# Fitting a Helical Minibinder to a Bacterial DUF2203 Protein

How can a small helical protein cover greasy side chains while also satisfying the charges and exposed backbone beside them? That is the problem posed by this site on a bacterial DUF2203 family protein.

Target sequence: MYRFNKHFTLQQARDLLPLIKKNFLEIQRIHRKLEAVGFDVLKGKYKPGFHPDTLEPYPRLYHRFIHLMRQLLDKGIQIKSLQQGVFDFPAIRDNGDEVFLCWQSDEPDILFWHELEDGFQGRRSVDVF

Starting binder, 63 residues: SEEEFEEMVRFIRIFVIVQAILNGARFSSSDSEEEEEEALELFAELDPEEKELAESLLRSYAN

The two are predicted to dock like this:
Amino acid sequence: MYRFNKHFTLQQARDLLPLIKKNFLEIQRIHRKLEAVGFDVLKGKYKPGFHPDTLEPYPRLYHRFIHLMRQLLDKGIQIKSLQQGVFDFPAIRDNGDEVFLCWQSDEPDILFWHELEDGFQGRRSVDVF
Amino acid sequence: SEEEFEEMVRFIRIFVIVQAILNGARFSSSDSEEEEEEALELFAELDPEEKELAESLLRSYAN
């Protein structure tokens, strides 16, 4: 029937924005620092020649990165782009259609939604949600 | 536990690989093409269980 088990009302999604904004800023900061010390986030390990003299396989910042990501994903938030800061929230329209509420990090609030198949480019105002 | 953390790491790695495949060239700087290429190579090397998860995420995040 529906693609997702968890759905957000507009207000529930908006109530999460402070958490998302905080986590996203920290994730960006951590990503830059991990890159600077030669830790490859895609592989989850240090690049050759960059592993420090320690038995720890991961920097503390990587533990923090994992935690921040899990906080969002466990709530049912879809992180569509870490680079562009795009976050989608499964939701049900008044007409019963399953869609995504959508927020891009430069936007002051959740103001748009789109069909599951349309993606970011197909965003429409929450005035017609 | 350390086992729980390693499982979270495994999931997040696969998630990041999927993100790089889906969003790399469309929205990133010059480094995105290199990251997408690496992500496709890593995807091809995933074990069957990891590939199943990655394919599920690709479908879930395609749009």

All structures and binding effects here are computed rather than measured. Each variant adds two mutations to the working design, the best binder so far, and is compared with it. Mutations always refer to the binder.

## The strand edge and neighbouring helices

Is the predicted effect of Q19->N + F43->Y on affinity positive, negative, or null?

Result: Essentially null. The shorter amide at binder position 19 still hydrogen-bonds to the backbone of target I79 and adds that of K80, without evident benefit. Neither ring at binder position 43 steadily contacts the target. The starting design stays.

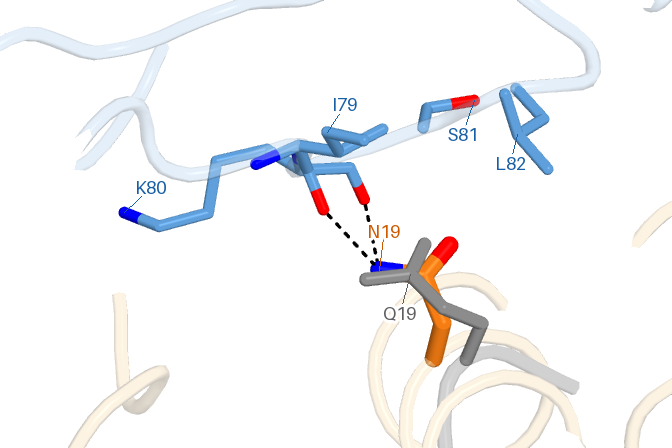
Q19->N beside target I79 and K80, with the old side chain gray, the new one orange and target residues blue. Each close-up shows one of several predicted models, with close polar atoms joined by dashes; some don't hold up in repeat predictions, and the text doesn't count them.

Would Q19->L + Y61->D be expected to make binding worse or better?

Result: Neither. Binder L19 trades a hydrogen bond for packing against target I79, K80 and L82, while binder D61 gives up target Q78 and I79, keeping only K80. Gain and loss may cancel, and neither mutation is kept.

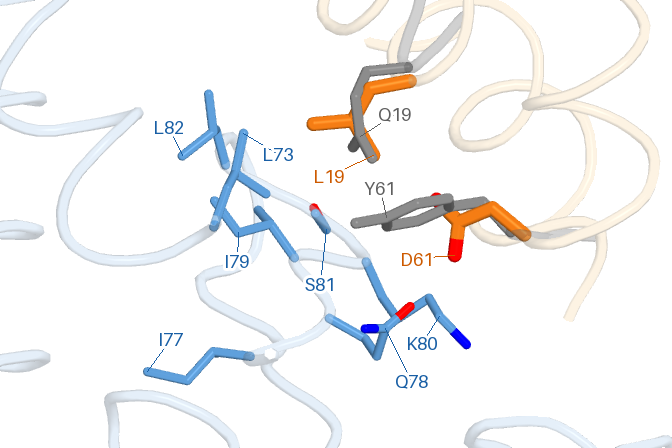
Q19->L + Y61->D along target Q78 through L82.

If F11->Q + I12->W were the only difference from the working design, would modelled binding remain the same?

Result: No, it would fall sharply. Binder W12 touches many target residues, including L42, F65 and M69, while binder Q11 makes no lasting contact. However, the binder shifts, and its Q19 loses the backbone bond to target I79. Tryptophan may simply be too bulky here.

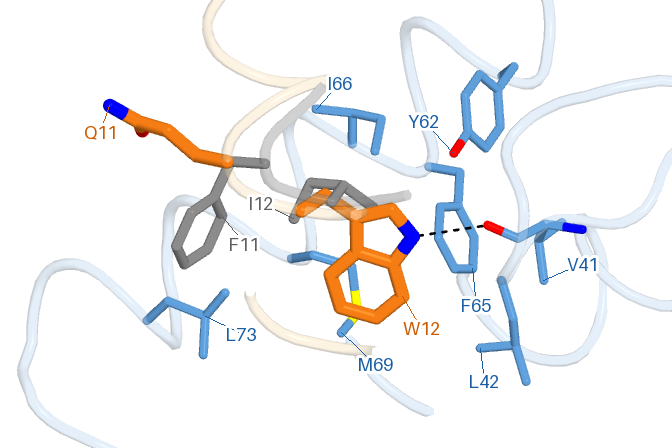
F11->Q + I12->W with target L42, F65, I66 and M69.

What does F5->Y + V16->L do to computed affinity?

Result: Very little. Binder Y5 gains a hydrogen bond to target H63 but leaves I66. Binder L16 packs against target F65 instead of L42, while binder I12 loses F65. These look like even exchanges, and the working design stands.

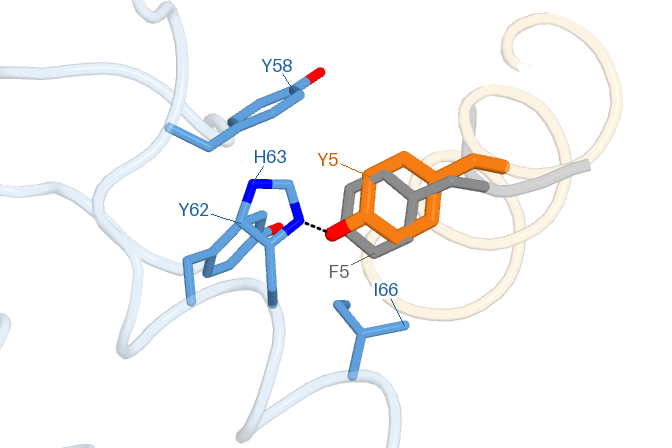
F5->Y near target Y58, H63 and I66.

## The binder's tail and first helix

Would E35->D + N63->L make this a worse or a better predicted binder?

Result: Much worse. Binder N63 contacts target E117 and makes a backbone hydrogen bond with K80; leucine lies against target R3 and L116 instead. Binder D35 loses a glancing contact with target L42. The rearranged tail may be responsible, though the pair does not isolate it.

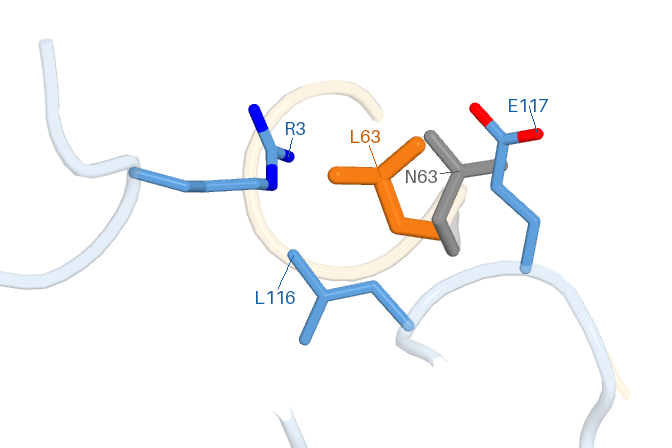
N63->L near target R3, L116 and E117, with the old binder overlaid on the new pose.

With only I17->L + Q19->A changed, would predicted binding hold steady?

Result: No, it would drop steeply. Binder L17 merely grazes target L42, where isoleucine packs, and alanine cannot replace glutamine's hydrogen bond to target I79. Since leucine is tolerated at binder position 19, lost contact at either position seems a likelier cause than that bond alone.

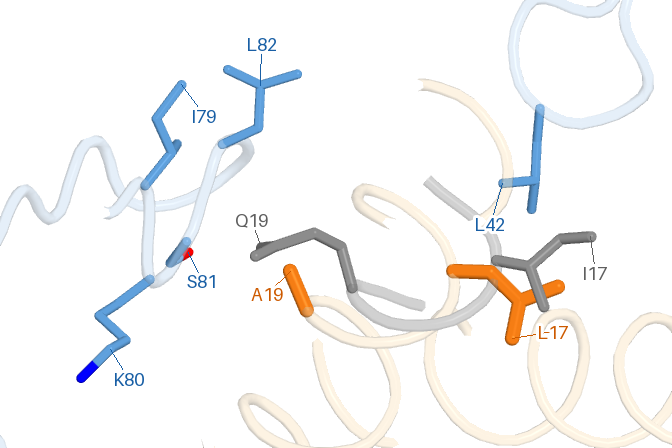
I17->L + Q19->A beside target L42, I79 and K80.

Is the modelled effect of F11->R + N63->M positive, negative, or null?

Result: Strongly negative. Binder R11 brings a positive charge near target R70, probably causing repulsion. Binder M63 keeps target E117 and reaches R3 and L116, but loses the backbone bond with K80. Either mutation could contribute.

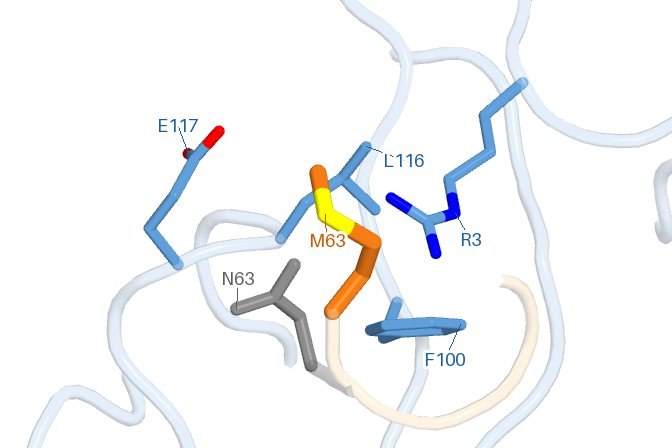
N63->M near target R3, L116 and E117, with the old binder superimposed on the new pose.

## Around the target's helical histidines

Should we expect F5->M + A39->D to weaken binding or strengthen it?

Result: Weaken it greatly, by prediction. Binder M5 keeps target H63 but loses Y58 and I66. Binder D39 places a charge beside the greasy target L42, and binder E38 stops packing there. That mismatch may be costly.

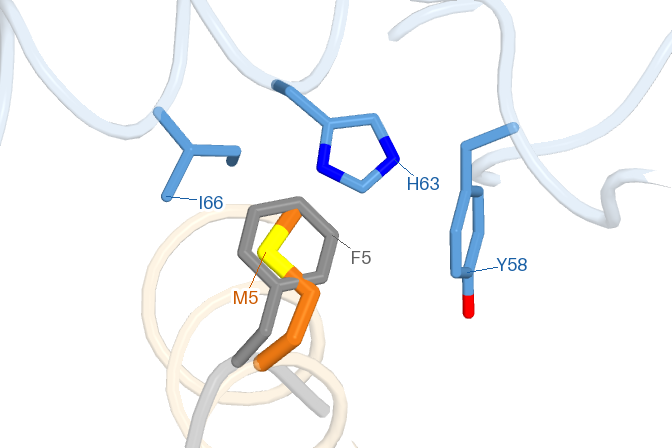
F5->M beside target Y58, H63 and I66.

If F5->E + F27->Y were the only difference, would computed binding remain the same?

Result: No, it would increase. Binder E5 also gives up target Y58 and I66, but hydrogen-bonds to H63, a natural partner for a carboxylate. Binder Y27 still rests against target Q84. The credit cannot be divided, but binder position 5 evidently needs no ring. Both mutations enter the working design.

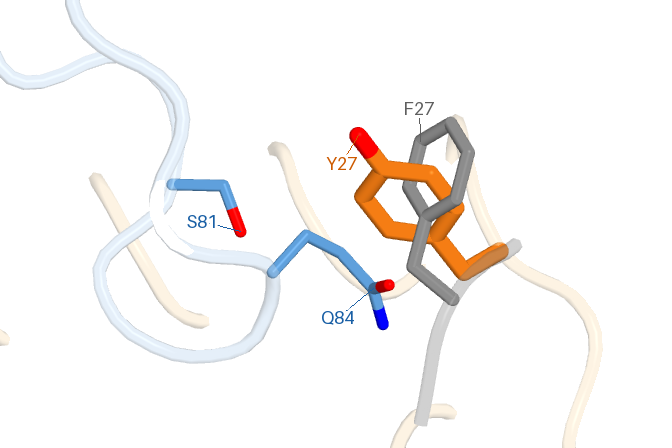
F27->Y beside target S81 and Q84.

Which way, if any, does M8->L + V9->I move predicted affinity?

Result: Upward. Binder position 8 extends its contacts from target R70 to I66 and H67, and position 9 adds target I66 to Y58. Binder E5 also gains a hydrogen bond to target H67. The new side chains seem to fit this helix more snugly, and both carry forward.

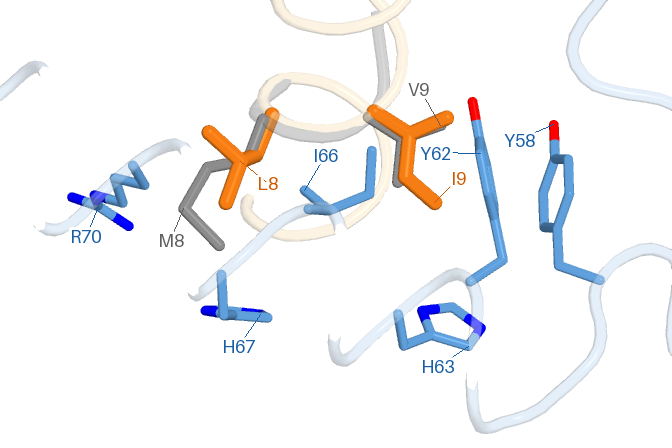
M8->L + V9->I against target Y58, I66, H67 and R70.

## The leucine–lysine loop and the strand region

Would L42->S + N63->Y make modelled binding worse or better?

Result: Worse. Serine only brushes target L42 and K43, where the binder's leucine packs. Binder Y63 loses the backbone bond with target K80 and only skims E117. Thinner contact at either site could explain the decline.

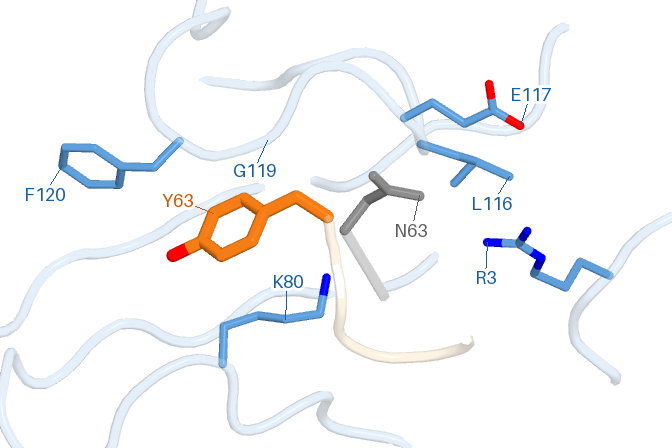
N63->Y near target K80, L116, E117 and G119.

Would predicted binding be unchanged by I17->T + Y61->R?

Result: No, it would be far poorer. No reliable bound arrangement emerges, so new contacts cannot explain why. In the working design, binder I17 grazes target L42, and binder Y61 covers target Q78, I79 and K80. Repulsion between arginine and that lysine is only a guess.

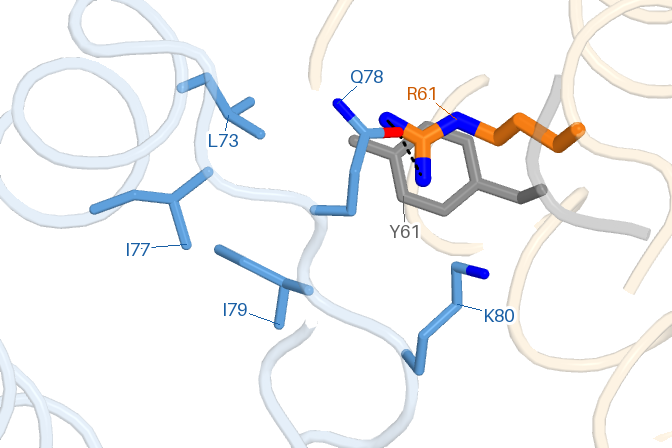
Y61->R with target Q78, I79 and K80.

Is the computed effect of F11->Y + L42->I positive, negative, or null?

Result: About null. Either ring at binder position 11 scarcely reaches target L73, and isoleucine preserves packing against target L42 and K43. Similar chemistry apparently does a similar job, and neither mutation is adopted.

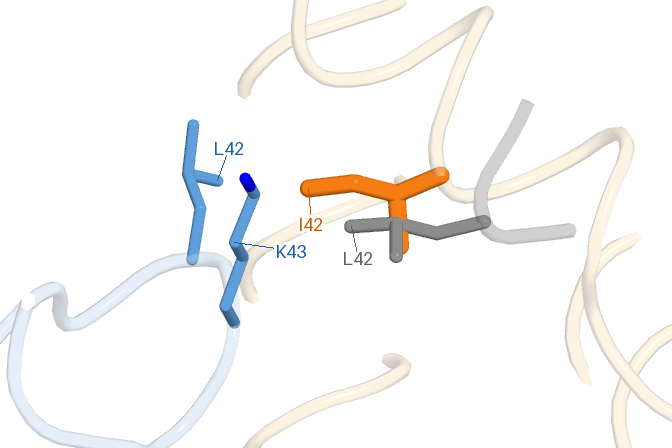
Binder L42->I against target L42 and K43.

Would N23->D + L42->A be expected to hurt binding or help it?

Result: Help it. Binder N23 only packs against target S81, whereas aspartate also hydrogen-bonds to S81 and the backbone of Q83. A carboxylate suits such hydroxyl and backbone donors, which plausibly explains the gain. Binder A42 keeps target L42 but releases K43. The binder's N63 loses its backbone bond with target K80, so that bond appears dispensable. Both mutations are kept.

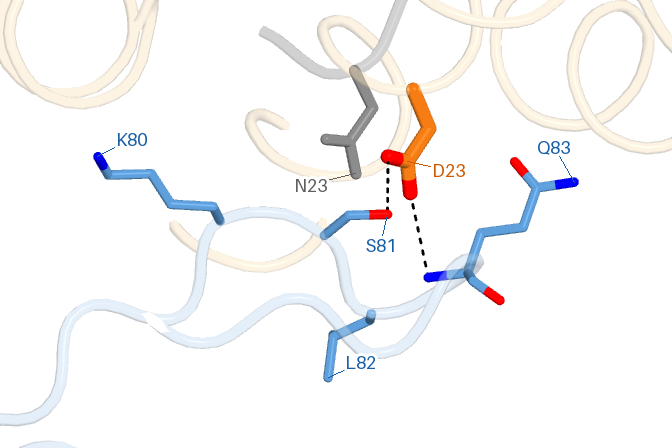
N23->D beside target S81 and Q83.

If F15->E + A20->I were the only difference, would modelled binding remain the same?

Result: No, it would decrease. Binder F15 lies against target M69, L73 and I79, while glutamate just grazes L73. Binder I20 gains packing on target L42, and the binder shifts. Replacing a ring with a charge probably suits this greasy patch poorly.

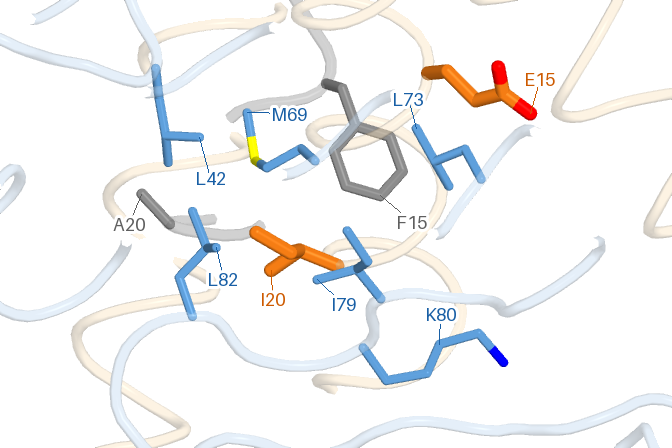
F15->E + A20->I with target L42, M69, L73 and I79.

What is the predicted effect of D23->I + E35->Q on affinity?

Result: Negative. Binder I23 still touches target S81 and Q83, but its side chain cannot hydrogen-bond. Binder Q35 removes a like-charge pairing with target E35, apparently too little compensation. The working design stays.

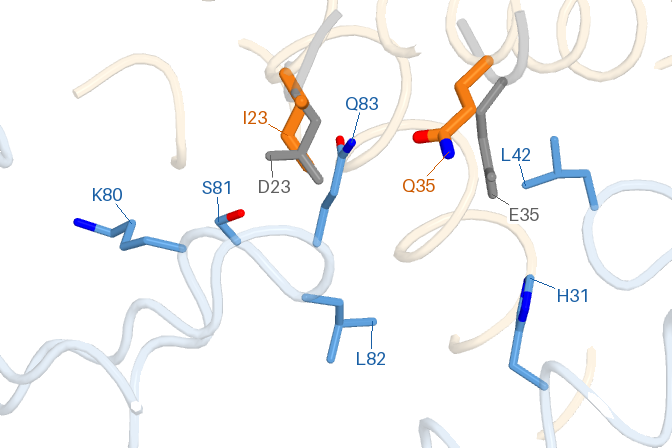
D23->I + E35->Q near target S81 and Q83.

## The whole interface

The best design carries F5->E + M8->L + V9->I + N23->D + F27->Y + L42->A. It is predicted to bind far better than the start, with a confidently modelled interface.

Final sequence: SEEEEEELIRFIRIFVIVQAILDGARYSSSDSEEEEEEALEAFAELDPEEKELAESLLRSYAN

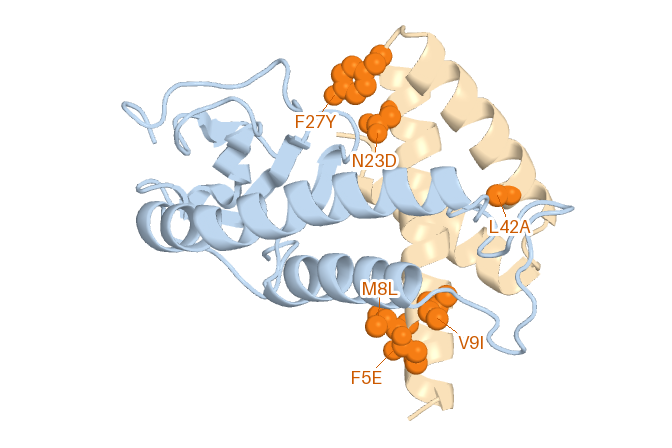
The final complex, with the target pale blue, the binder pale orange and side chains that differ from the start as orange spheres.

So what does this target want? Because mutations come in pairs, individual preferences remain inferences. The predictions favor a first binder helix with a hydrophobic face: medium aliphatic side chains at 8, 9 and 12 around target I66, phenylalanine at 15 against target M69, L73 and I79, and isoleucine at 17 beside target L42.

They favor hydrogen-bond acceptors at both ends of that face, with binder E5 meeting target H63 and H67, and binder D23 meeting target S81 and Q83. Binder position 19 accepts an amide or leucine that reaches the strand, and position 42 can be as small as alanine. The binder's Y27, Y61 and N63 complete the rim.

The predictions argue against tryptophan at binder position 12, acids at 15 or 39, arginine at 11 or 61, alanine at 19, and hydrophobic replacements at 23 or 63.